Substitutions in a nanobody against a DUF2218 protein

The starting design is a nanobody (VHH) modelled against the strands of a DUF2218 domain-containing protein from Actinomycetes.

Target, possibly one domain of the full protein: MTTVYGVIVTDRPERYAKQLAQHWAAKSTVTELEGGAVQIEMSPDAVTVLRPQPGELQVEASSAEFGDVVKRHLERFGTRDELALTWIGD

Starting nanobody: QVQLQESGGGLVQAGGSLRLSCTTSGFTGSIVFVSWFRQAPGEEREFVGRIVRKDGATRYADSVKGRFTISRDNAKNTFYLQMNSLKTEDTAVYYCAALARRASQQYWGQGTQVTVSS

The predicted pose of the binder on its target:
Amino acid sequence: MTTVYGVIVTDRPERYAKQLAQHWAAKSTVTELEGGAVQIEMSPDAVTVLRPQPGELQVEASSAEFGDVVKRHLERFGTRDELALTWIGD
Amino acid sequence: QVQLQESGGGLVQAGGSLRLSCTTSGFTGSIVFVSWFRQAPGEEREFVGRIVRKDGATRYADSVKGRFTISRDNAKNTFYLQMNSLKTEDTAVYYCAALARRASQQYWGQGTQVTVSS
């Protein structure tokens, strides 16, 4: 499995990180990290880290497959803001 | 020990130029991207720009687009922020930050002061 990294440009990065964490709260383990980041673990093979930064949300996912799940959820939550997660190639 | 060290800050007159350096060391995984942020007194830290290590793609905040350029020296572990046409509102502490593969967090430098006088 290869970790994927991406960025969403948004003025509300904390809001969307919190929204995803709450959406999966009953099915996951949510851990708060330094700098307001949050880790959401659905299973050992399905982990995402959301890092709010000025003007953007940085997204890390444990695999491309789970990354796509995260992307679809975040983009749906932010349809009005036209959120688009852009994966950064390695 | 992961380290990022900014340098090149100082006092410069409005309209002038300054080049900051970010020297990286101690990373066990490859760097995915390096970002520059700045923070003026009493304000929140603000994104300035980013360069993706692999393909060199850059992105800039609207406030600096056309005036600032981020680059990398392929022969060194150093990233640069070239700041041109500086304005007094560019006065801030400038930070570089790096995200590397398998890192538990984004790593930050200590910052370098840039002061633009009229």

Numbering is sequential along each chain rather than by an antibody scheme. In CDR1, V32 rests on target Y5, and F33 on target Q58 and I88. In CDR2, R50 and R59 form salt bridges with target E56 and touch target V7 and V9, respectively, while V52 meets target I88. CDR3 gathers around target Y5, with R101 also reaching target T3 and D90, and Q106 hydrogen bonding to target Q53 and Q58. Framework F37 and F47 cover target P54.

All structures and outcomes here are computed rather than measured, reflecting how a prediction model judges each variant's interface.

The first step, V32->I, is predicted to be neutral. Isoleucine lies against target Y5 as valine does, suggesting room for an extra carbon but no reward for it. The starting design remains the current lead.

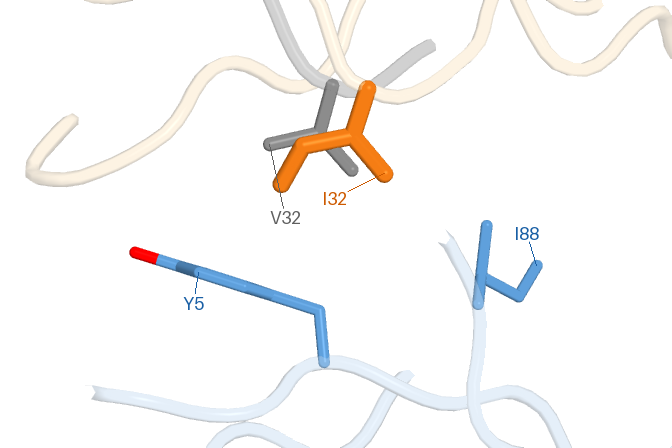
V32->I beside target Y5 and I88, with the old side chain gray, the new one orange and target residues blue. In every panel, a dashed line is a polar contact in that particular model; the discussion ignores those that don't recur across predictions.

S104->I, in CDR3, is predicted to be beneficial. Serine only grazes target R51, whereas isoleucine makes a backbone hydrogen bond to it, perhaps because the branched side chain steadies the loop. Binder R59 and R101 lose their packing against target V9 and D90, respectively. This variant becomes the current lead.

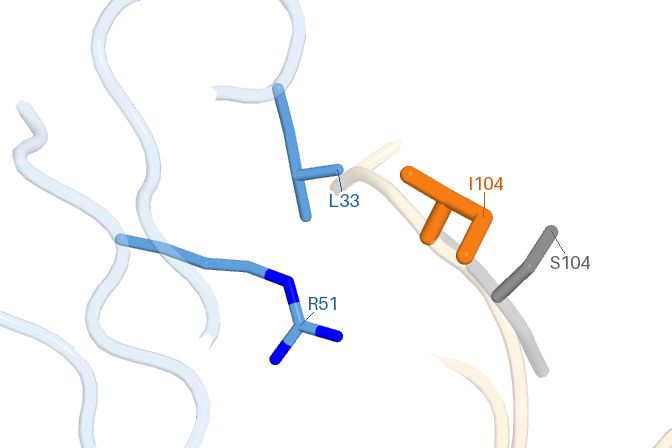
S104->I with target L33 and R51.

With F33->L, the nanobody is predicted to bind more weakly. The variant cannot be placed reliably, but leucine, though still hydrophobic, probably covers target Q58 and I88 less fully than the flat ring does.

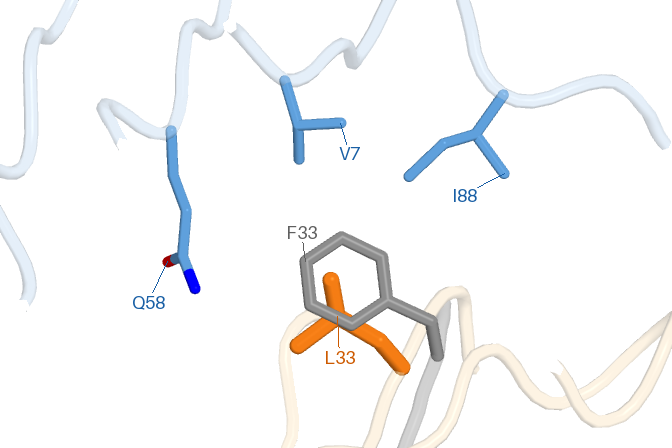
F33->L with target V7, Q58 and I88.

F33->R is predicted to destabilize the complex greatly. Its contacts are uncertain, though a flexible, charged chain seems a poor replacement for a ring lying against the nonpolar target I88.

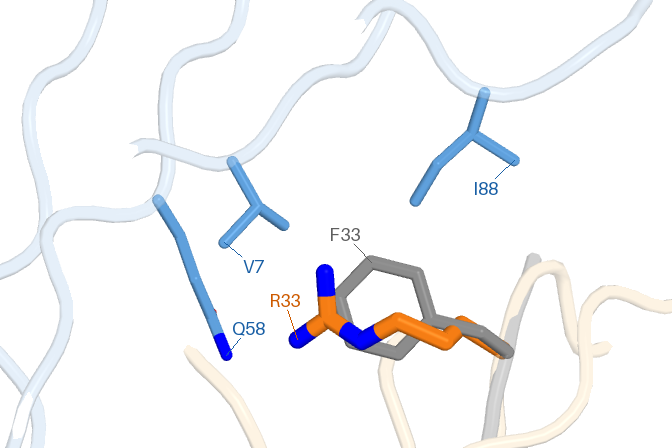
F33->R overlaid on the earlier pose, with target V7, Q58 and I88.

In CDR3, A103->I is computed to be unfavorable. Alanine bonds to target R51 through its backbone, and the variant has no dependable pose. Added bulk may disturb the loop shape that presents this bond, so what suits position 104 need not suit its neighbor.

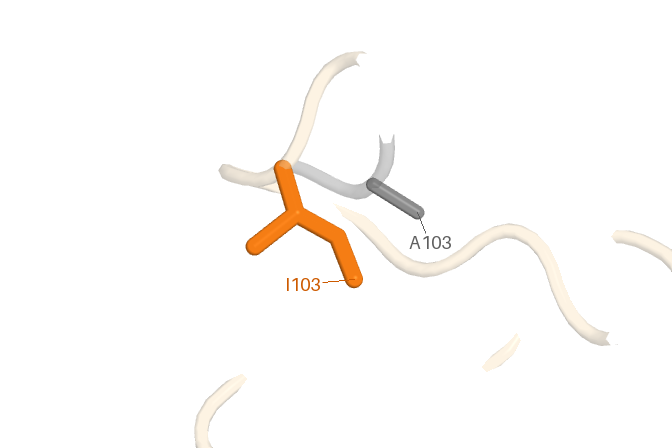
A103->I, with no target residue near enough to draw.

V32->W is predicted to be strongly deleterious. The model cannot settle on a binding geometry. Since valine and isoleucine both fit against target Y5, the large indole ring likely exceeds the available space.

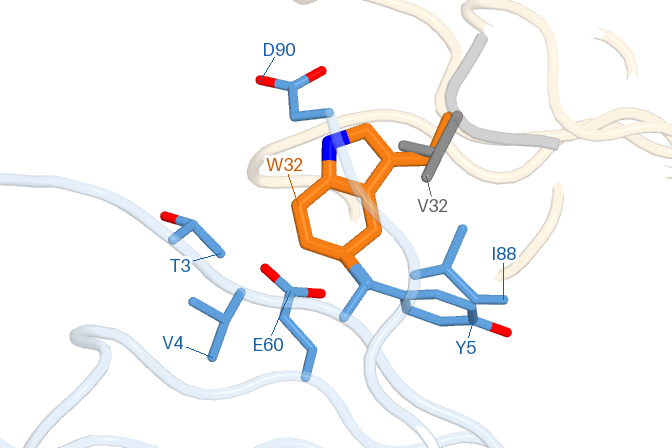
V32->W with target T3, V4, Y5, E60, I88 and D90.

The CDR3 substitution Q106->D is predicted to destabilize the complex. Glutamine's amide hydrogen bonds to target Q53 and Q58. Aspartate's placement is unclear, but its shorter side chain cannot donate a hydrogen bond and may fail to serve both partners.

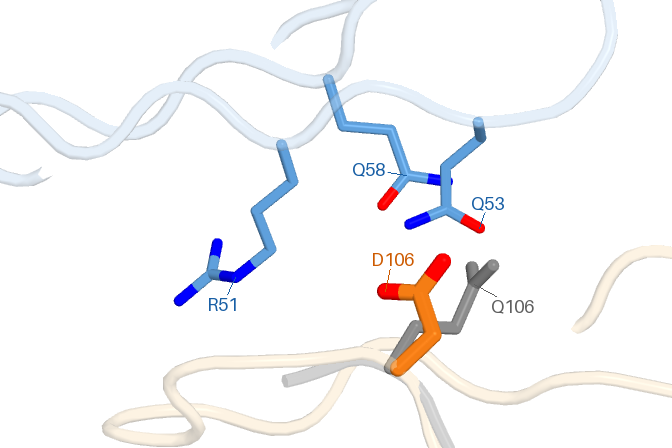
Q106->D overlaid on the earlier pose, with target R51, Q53 and Q58.

R50->G, in CDR2, is computed to be highly unfavorable. No trustworthy pose emerges, but glycine has no side chain to replace either the salt bridge with target E56 or the packing against target V7, a likely source of the penalty.

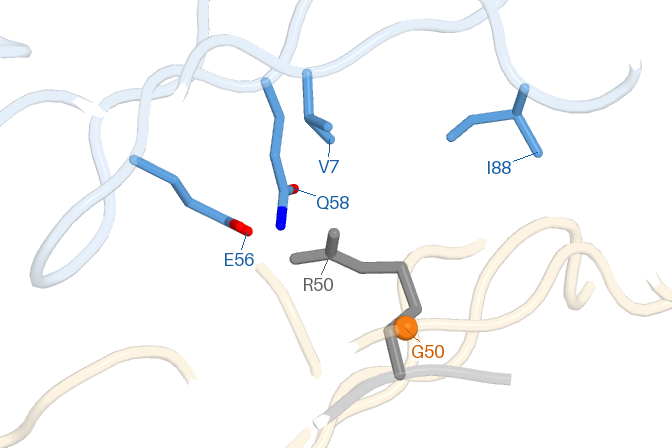
R50->G with target V7, E56, Q58 and I88.

I104->G is predicted to be deleterious. The backbone bond to target R51 survives, and binder R59 and R101 regain their packing against target V9 and D90. The contacts therefore do not explain isoleucine's advantage, which may come from restraining the loop more than glycine or serine can. The current lead keeps I104.

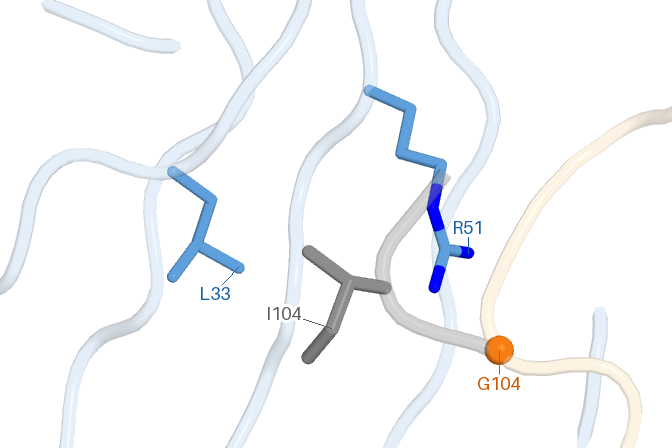
I104->G with target L33 and R51.

The R50->H variant is predicted to bind much more weakly. Its geometry is unresolved, but histidine is shorter than arginine and mostly uncharged at neutral pH. Together with the glycine result, this suggests that pairing with target E56 takes reach and positive charge.

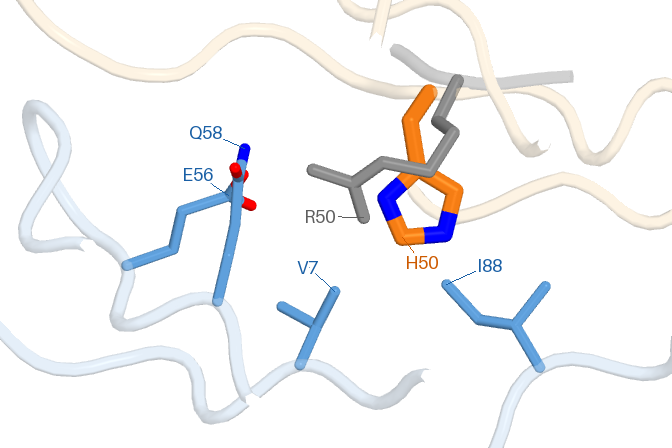
R50->H with target V7, E56, Q58 and I88.

Back in CDR1, F33->T is computed to be very unfavorable. The new contacts cannot be assigned, but small, polar threonine presumably leaves much of target Q58 and I88 uncovered.

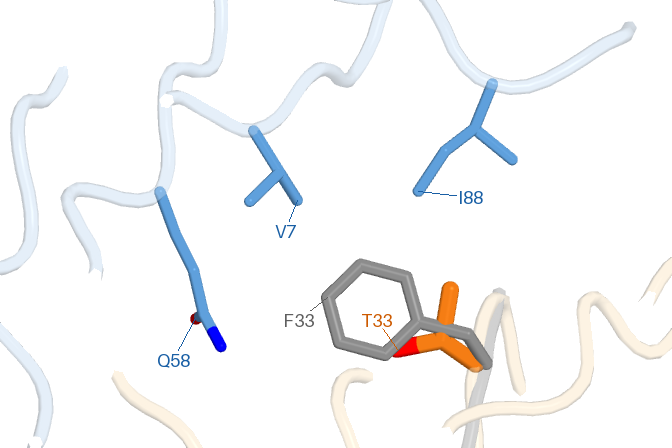
F33->T overlaid on the earlier pose, with target V7, Q58 and I88.

F33->E is predicted to be strongly deleterious. The pose is again uncertain, although burying a carboxylate against target I88 would be costly. Leucine is the least damaging replacement tried, suggesting that this site favors a hydrophobic side chain and especially the ring. F33 stays.

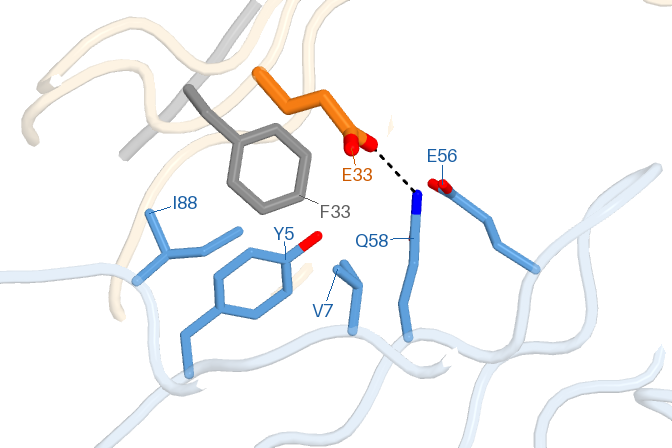
F33->E with target Y5, V7, E56, Q58 and I88.

V52->Y, in CDR2, is predicted to destabilize the complex severely. Valine sits against target I88, which binder F33 also touches. Tyrosine may crowd this shared patch, though there is no reliable structure to confirm it.

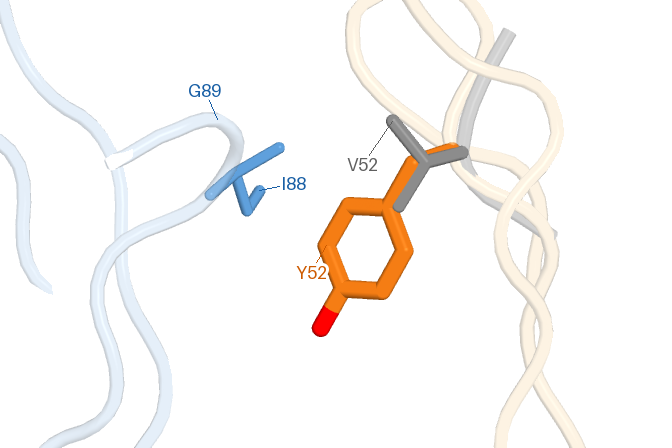
V52->Y with target I88 and G89.

R59->D is predicted to stabilize the complex greatly. In the current lead this CDR2 arginine only brushes target V9, and aspartate makes no lasting target contact. Binder V52 gains packing against target G89. Reversing the charge may suit a loop rich in basic residues, letting it settle differently. The substitution is carried forward.

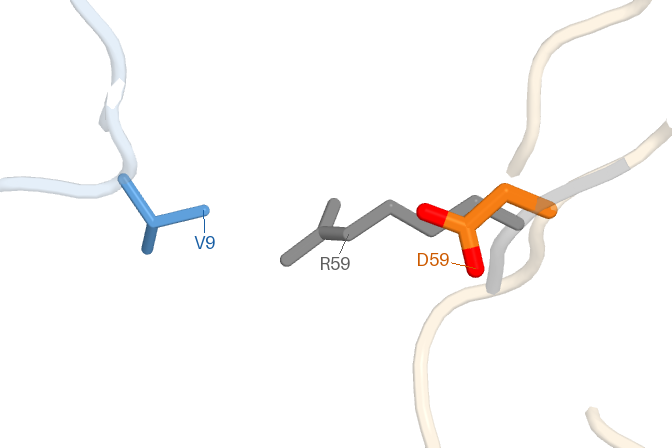
R59->D with target V9.

In CDR3, Q105->Y is computed to be highly unfavorable. Glutamine only skims target E34 and R51, while tyrosine lies against E34 and binder V52 loses its contact with target G89. The rigid ring may shift the nanobody, a reminder that a new local contact need not help the whole interface.

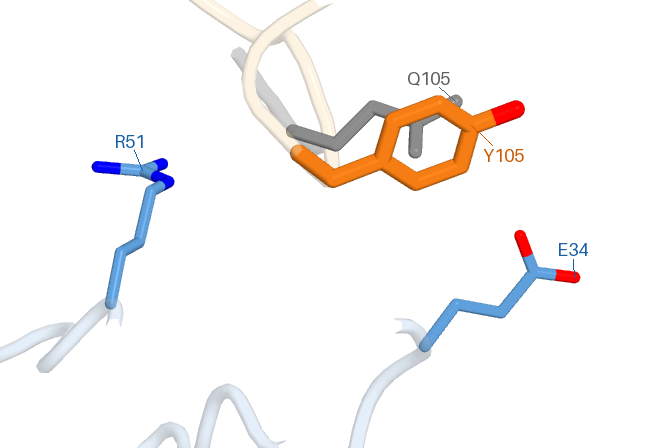
Q105->Y with target E34 and R51.

A57->S is predicted to be neutral. Neither residue at this CDR2 position holds a contact with the target, so the added hydroxyl apparently has little to act on. The current lead keeps alanine.

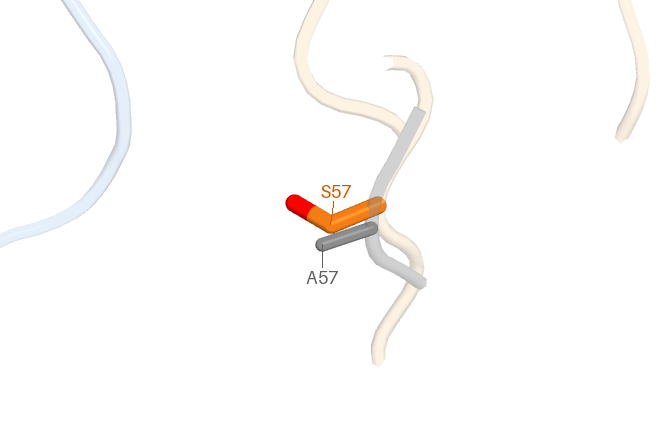
A57->S, with no target residue near enough to draw.

With R53->M, also in CDR2, the nanobody is predicted to bind much more tightly. Neither side chain touches the target consistently, and binder V52 loses its packing against target G89, so the contacts do not explain the gain. Reduced repulsion within the loop is one possibility. This variant becomes the current lead.

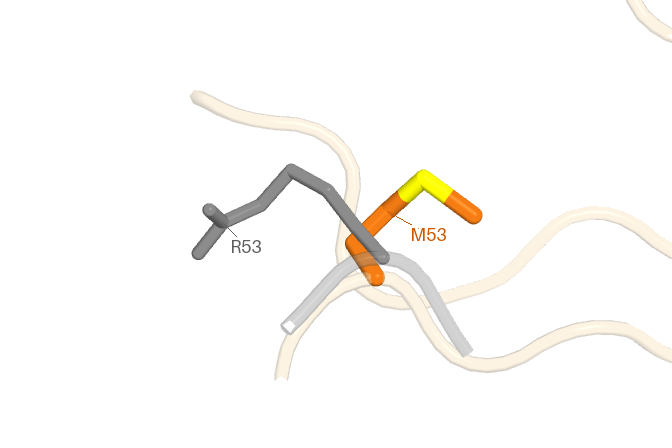
R53->M, with no target residue near enough to draw.

Q105->R is predicted to leave binding about the same. In the current lead, glutamine rests against target E34 and hydrogen bonds to its backbone, whereas arginine only grazes target E34 and R51. That bond seems dispensable, and a flexible chain may be easier to accommodate than tyrosine's ring. Q105 is retained.

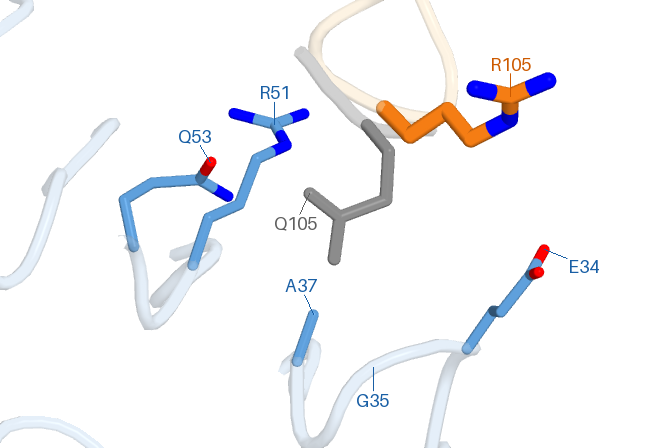
Q105->R with target E34, G35, A37, R51 and Q53.

The best design of the series carries S104->I, R59->D and R53->M, and is predicted to bind much more tightly than the start, with a confidently modelled interface.

Its sequence: QVQLQESGGGLVQAGGSLRLSCTTSGFTGSIVFVSWFRQAPGEEREFVGRIVMKDGATDYADSVKGRFTISRDNAKNTFYLQMNSLKTEDTAVYYCAALARRAIQQYWGQGTQVTVSS

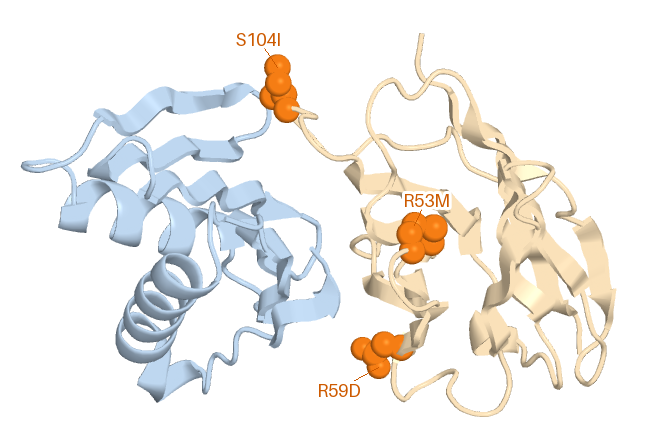
The whole final complex, with the target pale blue, the binder pale orange and side chains that differ from the start as orange spheres.

Against this target, the predictions favor closely fitted hydrophobic side chains on the strands: an aromatic F33 over target Q58 and I88, a compact V52 against I88, and valine or isoleucine at binder position 32 against target Y5. They also favor long polar partners, namely positively charged R50 for target E56 and the amide of Q106 for target Q53 and Q58. The CDR3 backbone holds target R51, preferably with a small A103 and a branched I104. In the final model, binder L99 and R101 also cover target Y5, binder K54 pairs with target D90, and framework F37, R45 and W108 surround target P54, though no step tests these positions.

Away from steady contact, the predictions prefer methionine at binder position 53 and aspartate at 59 to arginine. They disfavor large rings at 32, 52 and 105, extra bulk at 103, glycine at 104, aspartate at 106, and losing either the ring of F33 or the long, charged side chain of R50.